# Reshaping a nanobody against a DUF2141 protein

The starting design is a 116-residue nanobody (VHH) set against a DUF2141 domain-containing protein from *Parvularcula marina*. Every structure and binding effect described here is computed, not measured.

Target sequence: MLGACASSGAAETLTMDEGRDDGLADLTIEMSVEILEGDVRVILFKGADAYNGGKPLAQGVKPAAAMLTFSVEGIEPGEYGIKAFHDVNGNGELDTNVLGIPNEPFAFSNNAPANFGPAKWEDAAFTVSAPATLHKMEIK

Starting design: EVQLVESGGGLVQAGGSLRLSCAASGSIFNYLAIGWYRQAPGKQRVVVASIILGEVTLYSNSVKGRFTISRDNAKNTVYLQMNSLKPEDTAVYYCWLLRGGGNHYWGQGTQVTVSS

A model of the two together, with the target as the first chain:
Amino acid sequence: MLGACASSGAAETLTMDEGRDDGLADLTIEMSVEILEGDVRVILFKGADAYNGGKPLAQGVKPAAAMLTFSVEGIEPGEYGIKAFHDVNGNGELDTNVLGIPNEPFAFSNNAPANFGPAKWEDAAFTVSAPATLHKMEIK
Amino acid sequence: EVQLVESGGGLVQAGGSLRLSCAASGSIFNYLAIGWYRQAPGKQRVVVASIILGEVTLYSNSVKGRFTISRDNAKNTVYLQMNSLKPEDTAVYYCWLLRGGGNHYWGQGTQVTVSS
Repeated sequence: MLGACASSGAAETLTMDEGRDDGLADLTIEMSVEILEGDVRVILFKGADAYNGGKPLAQGVKPAAAMLTFSVEGIEPGEYGIKAFHDVNGNGELDTNVLGIPNEPFAFSNNAPANFGPAKWEDAAFTVSAPATLHKMEIK
Repeated sequence: EVQLVESGGGLVQAGGSLRLSCAASGSIFNYLAIGWYRQAPGKQRVVVASIILGEVTLYSNSVKGRFTISRDNAKNTVYLQMNSLKPEDTAVYYCWLLRGGGNHYWGQGTQVTVSS
């Protein structure tokens, strides 16, 4: 990773190439993961209507690792929500347990609680600001 | 209180199709998962297909390519389209839903019988 650096000249006035200058934002989602098997799936929603049954803005899947990073570039500043689940068996198929109940961890932005379904928008919503925003969350 | 009502089961010849419906109380995007399990005579209840977080569909290997789960948010209904049915698909099919906190709910079940 190289931030842009001028080869000479006015170093004291040089702005490091750390972000955008077009009013958009780069979102980085860092997810700490407890179970290191299978795949973690992340779904990003822009705004309450999308989060509450509308269309997601983006989705991603990565093999489980202790720390996962999902990046979304060039999105508008505003309020966003994240829903995630950990497909521990890694084959995209629900694991069959003794009672046939999926035993898959779920997570939501702001580590919002999900006692009665997906976390509510008012708890999960977070702000994406230009030029870059980092959102940390856990899936246990 | 969550209520699940299945319909659409019946008797069908091998190679045929059926569409099961499950009407759920409340909006289906308010649940962590909703889907279908089945129980064949003398066997354990096993997963068939599910919709996770309203977006991700999962299928058991025995039905991939033949069954399709879908939803109609306006009707709070989940469907299971079953094509190319085989005698081994004969079972009671249960609508199932996972709410937060580990709470899950089952419908009463609908019989599907596939004759050879």

Residues are numbered sequentially along each chain, without an antibody scheme. The binder's L32, in CDR1, and I52 and L53, in CDR2, cover target strands bearing F85, F106 and F108. CDR3 and part of the framework reach the surrounding target loops. Each design modifies the working design, the best one so far.

## 1. Y31R+Y59Q+R99G

Binder Y31 (CDR1) grazes target P118, binder Y59 (CDR2) grazes target G92 and E93, and binder R99 (CDR3) rests against target F116.

The modelled interaction gets much weaker, and the starting design is retained. The new R31 and Q59 remain peripheral, while G99 has no lasting contact. Losing the side chain against target F116 is a plausible cause, although the swaps are not separated.

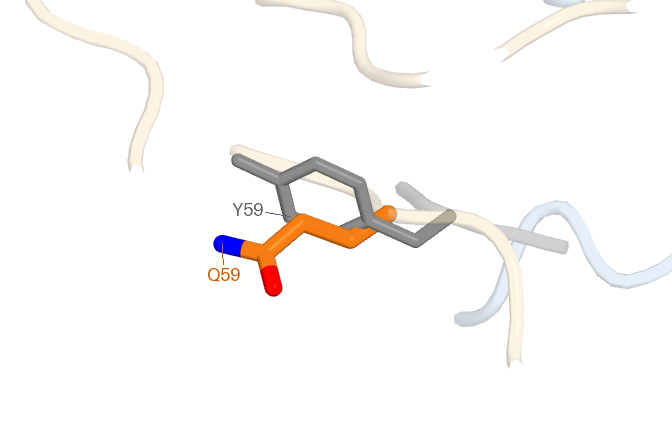
Y59Q is shown with the old side chain gray and the new one orange; target residues, blue in other close-ups, are too distant to appear. Each close-up shows one of several predicted models, with close polar atoms joined by dashes; the text follows the consensus of the predictions, so the two can differ.

## 2. L98Y

In CDR3, binder L98 lies against F106 on a target strand.

The swap is computed to be favorable and enters the working design. Y98 keeps that contact, reaches target L99, and hydrogen bonds to target E104 and the backbone of target G100. The pose shifts, and the backbone of binder G101 also bonds to E104. Tyrosine probably suits this site because its ring covers nonpolar surface while its hydroxyl finds polar partners.

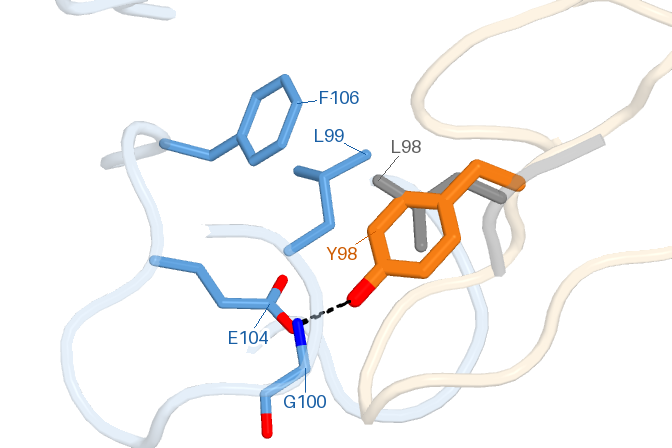
L98Y is shown with target L99, G100, E104 and F106.

## 3. Y59R

Binder Y59 sits at the interface edge, just brushing target G92 and E93.

This design is expected to be a weaker binder and is set aside. Despite the negative charge on E93, arginine makes only the same faint contacts. Binder I52, L58 and W96 each lose a contact, suggesting an indirect cost.

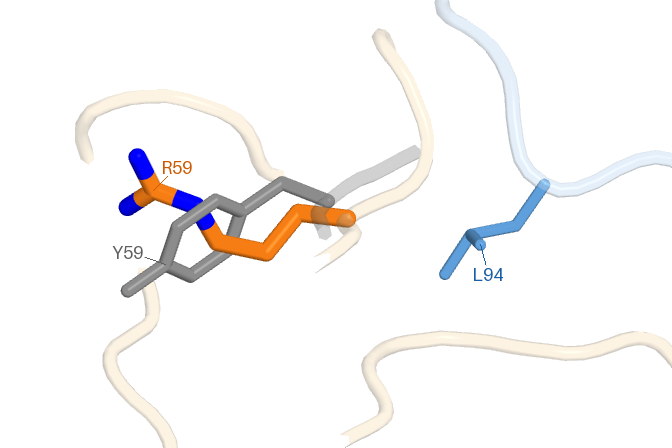
Y59R is shown near target L94.

## 4. F29S+I34V+E55V

In CDR1, binder F29 touches target G53, while binder I34 has no stable target contact. In CDR2, E55 lies against target I43, F45 and P56.

The modelled interaction is essentially unchanged, so the working design stays. S29 only skims the target, V34 remains out of contact, and V55 keeps the glutamate's partners. Gains and losses elsewhere may offset one another.

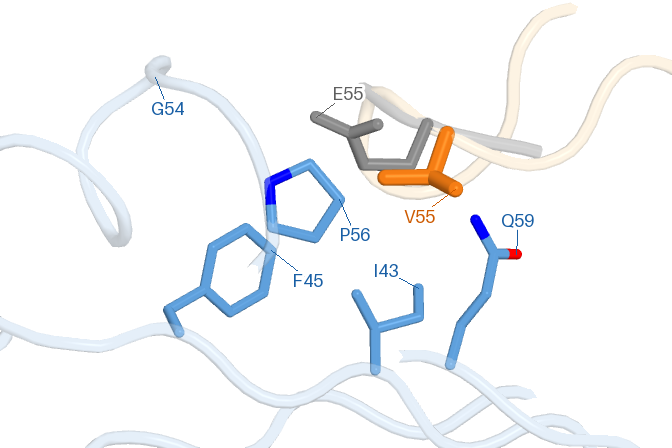
E55V is shown with target I43, F45, G54, P56 and Q59.

## 5. E55V

Here binder E55, which meets target I43, F45 and P56, changes alone.

The swap is computed to be neutral and is not retained. Valine touches the same residues, suggesting that this nonpolar patch accepts the carbon atoms of either side chain and has no need for the charge.

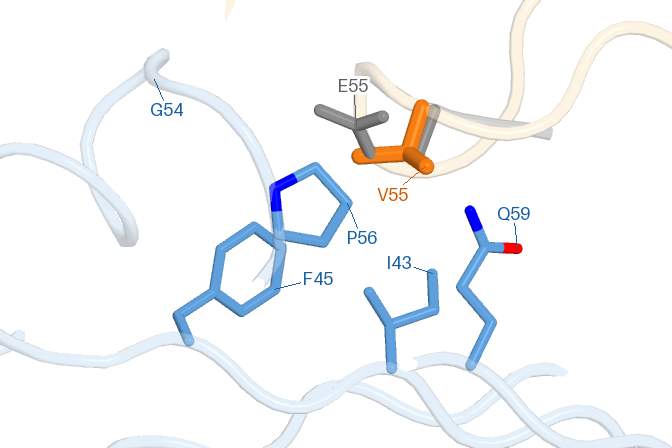
E55V appears beside target residues including I43, F45 and P56.

## 6. G102Q

Binder G102, in CDR3, lightly contacts target G100 and E104.

The modelled interaction weakens, and glycine stays. Glutamine makes only glancing contacts, while binder W96 and Y98 lose target L99, and Y98 loses its hydrogen bond to target G100. Glycine's small size or backbone freedom may help CDR3 seat these neighbors.

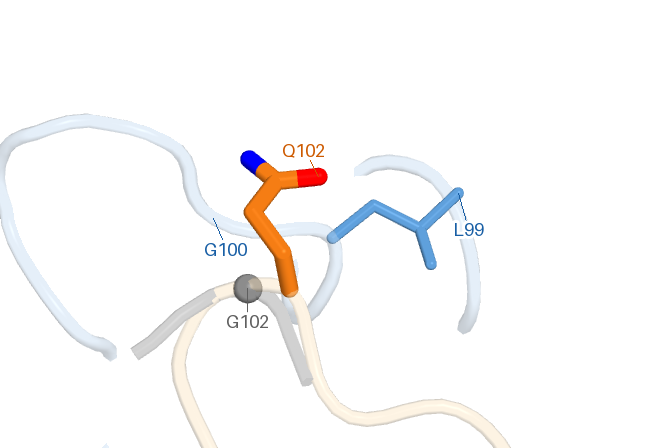
G102Q is shown with target L99 and G100.

## 7. I28L+F29S+E55V

Binder I28, in CDR1, has no persistent target contact. Binder F29 meets target G53, and binder E55 meets target I43, F45 and P56.

The combination is expected to be a stronger binder and becomes the working design. L28 stays out of contact, S29 skims the surface, and V55 retains I43 and P56. Framework N61 regains a hydrogen bond to target E93, but that also happens in design 4, so the contacts do not explain the gain. Comparison with designs 4 and 5 hints at a role for I28L, which is never tested alone.

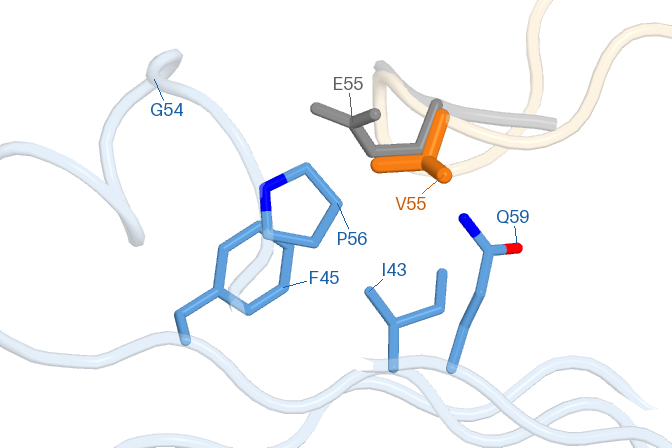
E55V is shown among target I43, F45, G54, P56 and Q59.

## 8. R99Y

Binder R99 leans on target F116 and shares a backbone hydrogen bond with target G117.

Tyrosine is computed to be unfavorable and is dropped. It preserves both interactions, but binder N61 loses its hydrogen bonds to target E93, and binder L58 leaves target L94. Accommodating the rigid ring may disturb that other part of the interface.

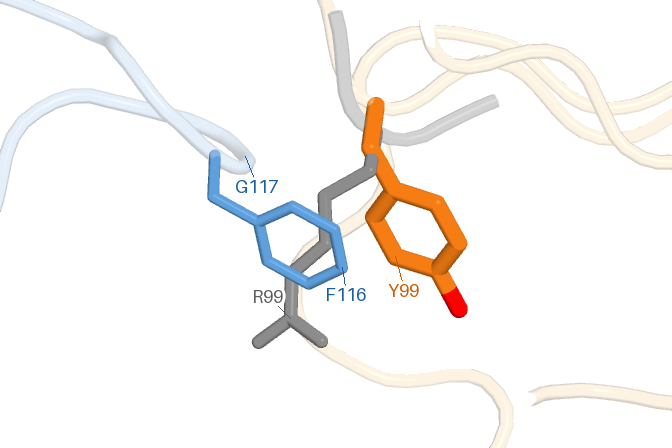
R99Y is shown with target F116 and G117.

## 9. Y31N+R99K+G100A

Binder R99 engages target F116 and G117. Binder Y31 and G100 only brush target P118 and E104, respectively.

A much weaker binder is expected, and none of the swaps is kept. N31 and A100 make marginal contacts, while K99 loses the backbone bond and most of the contact with F116. Positive charge alone seems not to reproduce arginine's fit, though the other swaps may share the blame.

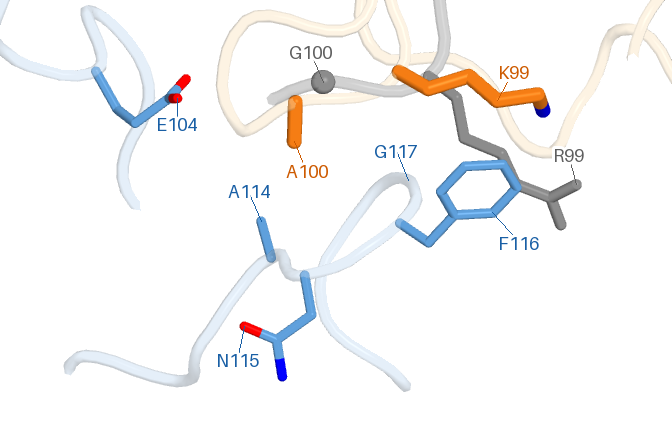
R99K+G100A is shown with target E104, A114, N115, F116 and G117.

## 10. N103E

In CDR3, binder N103 also rests against target F116.

The modelled interaction holds about level, and asparagine is retained. Glutamate scarcely reaches F116, which suggests that this particular contact contributes little.

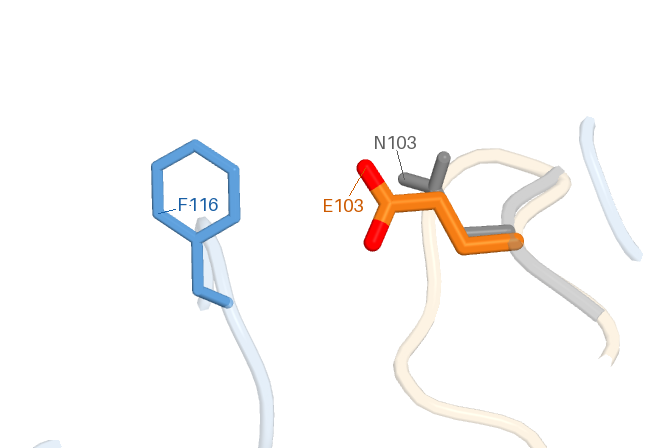
N103E is shown beside target F116.

## 11. L58P

Binder L58, in CDR2, spans target F85 and the target loop residues G92, E93 and L94.

Proline makes the modelled interaction weaker, so leucine stays. Of those contacts only E93 remains, and framework K64 loses its hydrogen bond to the backbone of target N91. Proline probably lacks the reach to cover F85 and L94, and may also strain the backbone.

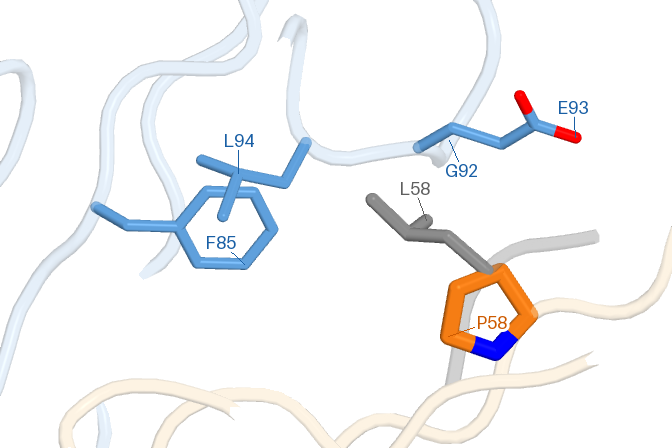
L58P is shown with target F85, G92, E93 and L94.

## 12. L53W

Binder L53 nestles among I43, K83, A84, F85, F106 and F108 on the target's strands.

The swap is computed to be highly unfavorable and is discarded. The complex cannot be modelled reliably, so tryptophan's contacts are unknown. Its double ring is probably too large for the space leucine occupies.

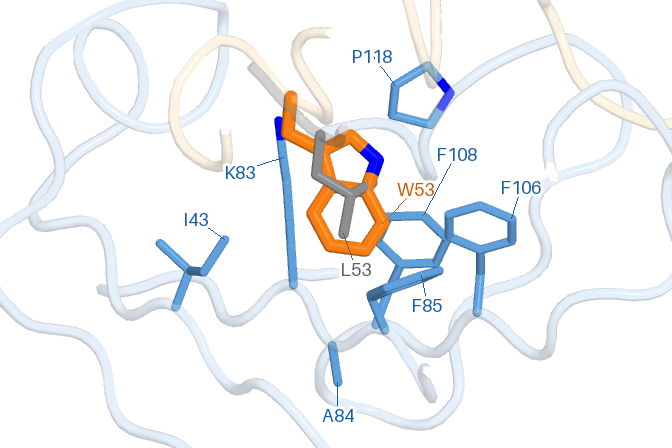
L53W is shown with target residues including I43, K83, F85, F106 and F108.

## 13. L32V+L53I+Y98S

Binder L32 covers target F106, F108, G117 and P118, beside the site occupied by binder L53. Binder Y98 touches target L99 and hydrogen bonds to target G100 and E104.

The modelled interaction becomes far weaker, leaving the working design in place. V32 and I53 both lose F108, and S98 has no stable contact. Reduced aromatic coverage and lost hydrogen bonds could each contribute.

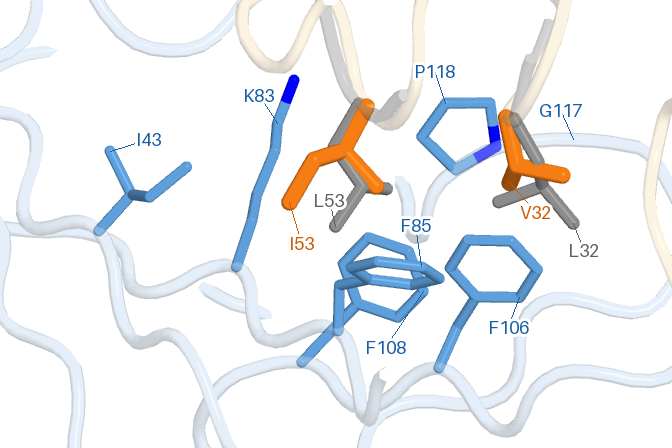
L32V+L53I is shown with target residues including F85, F106, F108 and P118.

## 14. L32F+L58K+N103L

Binder L32 sits against target F106, F108, G117 and P118. Binder L58 bridges target F85 and the L94 loop, and binder N103 meets target F116.

Together the swaps are computed to be unfavorable and are not kept. In a shifted pose, F32 adds target A114, K58 forms salt bridges with target D87 and E104, and L103 keeps F116. However, K58 gives up F85, and framework hydrogen bonds to target N91 and E93 are lost. The new charge pairs may not repay these losses and the cost of shedding water.

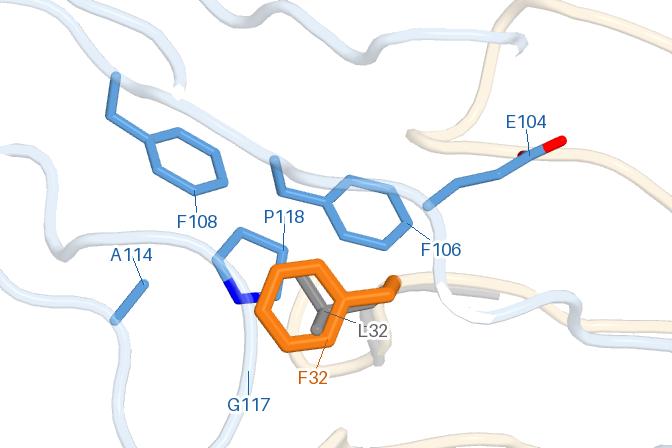
L32F is shown with target E104, F106, F108, A114, G117 and P118.

## 15. V56T

In CDR2, binder V56 lies along R41 on a target strand.

This design is expected to bind more weakly, so valine remains. Threonine still touches R41, but binder L58 loses target L94, and binder N61 loses its hydrogen bonds to target E93. Since valine and threonine have similar shapes, the added polarity is a possible cause.

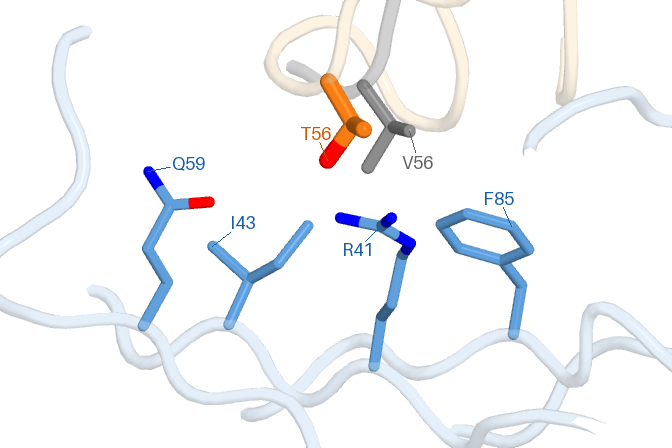
V56T is shown with target R41, I43, Q59 and F85.

## 16. S29L+Y59F+Y98T

Binder S29 skims target N52, G53 and P118, and binder Y59 skims target G92 and E93. Binder Y98 engages target L99, G100 and E104.

The modelled interaction weakens sharply, and the swaps are dropped. L29 settles against G53 and F59 stays peripheral, but T98 loses the tyrosine's contacts. As in design 13, binder G101 also loses its bond to E104. Both results point toward Y98, although neither isolates it.

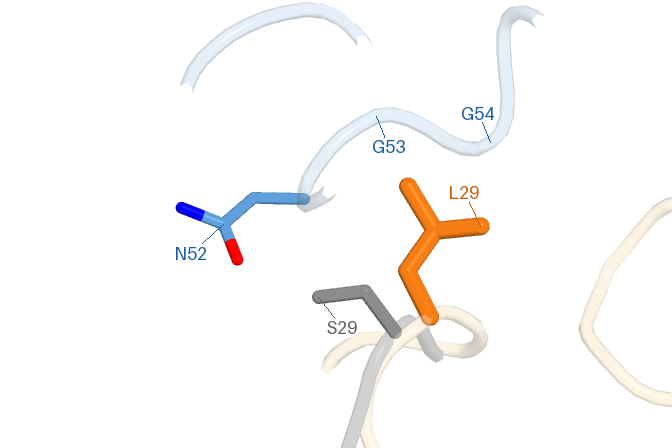
S29L is shown with target N52, G53 and G54.

## 17. L53V

Binder L53 contacts target I43, K83, A84, F85, F106 and F108.

Valine is expected to bind about equally well, and the working design keeps leucine. The shorter side chain retains only K83 and F106, while binder I52 regains F106, perhaps compensating. Taken with design 12, this suggests that the site tolerates spare room better than excess bulk.

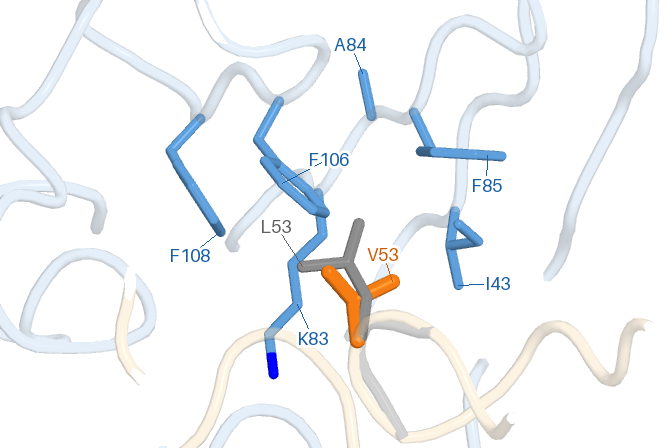
L53V is shown with target I43, K83, A84, F85, F106 and F108.

## 18. V56I

Binder V56 has target R41 as its steady partner.

The computed effect is negligible, and valine stays. Isoleucine additionally reaches target I43 and F85, while binder K64 and N103 lose their contacts. Alongside design 15, this fits a preference for a nonpolar side chain, with no clear reward for extra size.

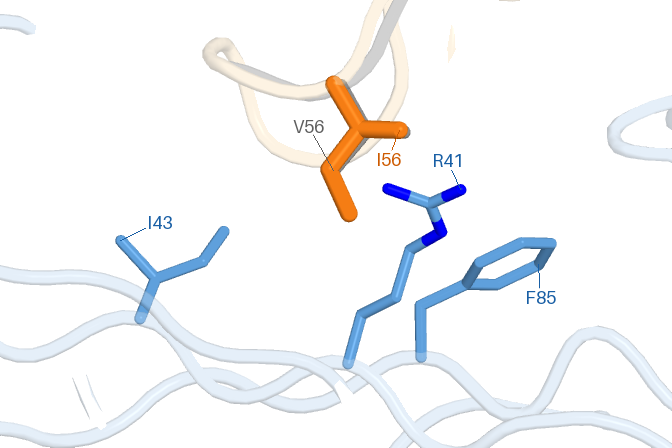
V56I is shown with target R41, I43 and F85.

## The resulting design

Design 7 is the best overall. It carries I28L+F29S+E55V+L98Y and is expected to be a much stronger binder than the start, with a confidently predicted interface.

Final sequence: EVQLVESGGGLVQAGGSLRLSCAASGSLSNYLAIGWYRQAPGKQRVVVASIILGVVTLYSNSVKGRFTISRDNAKNTVYLQMNSLKPEDTAVYYCWLYRGGGNHYWGQGTQVTVSS

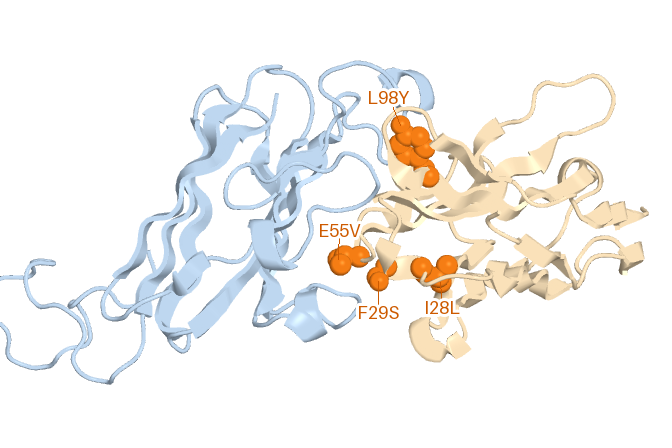
The whole final complex has the target in pale blue, the binder in pale orange, and the side chains of I28L+F29S+E55V+L98Y as orange spheres.

## What this target wants

The predictions favor moderately sized hydrophobic residues over the target's aromatic strands, supplied by binder L32, I52, L53 and L58. Position 53 also accepts valine, and nearby position 56 takes valine or isoleucine. At the rim, binder L28, S29 and V55 are favored as a set.

Against the target's loops, the predictions favor side chains that combine close contact with hydrogen bonding. Binder Y98 is the clearest case, bonding to target G100 and E104. Arginine is preferred at binder position 99, beside target F116, with glycine at 102, while framework N61 bonds to target E93.

In the binder, the predictions argue against tryptophan at 53, threonine at 56, proline at 58, arginine at 59, tyrosine at 99 and glutamine at 102. Small side chains at 98, and glycine or lysine at 99, also look costly, though that evidence comes only from combined swaps.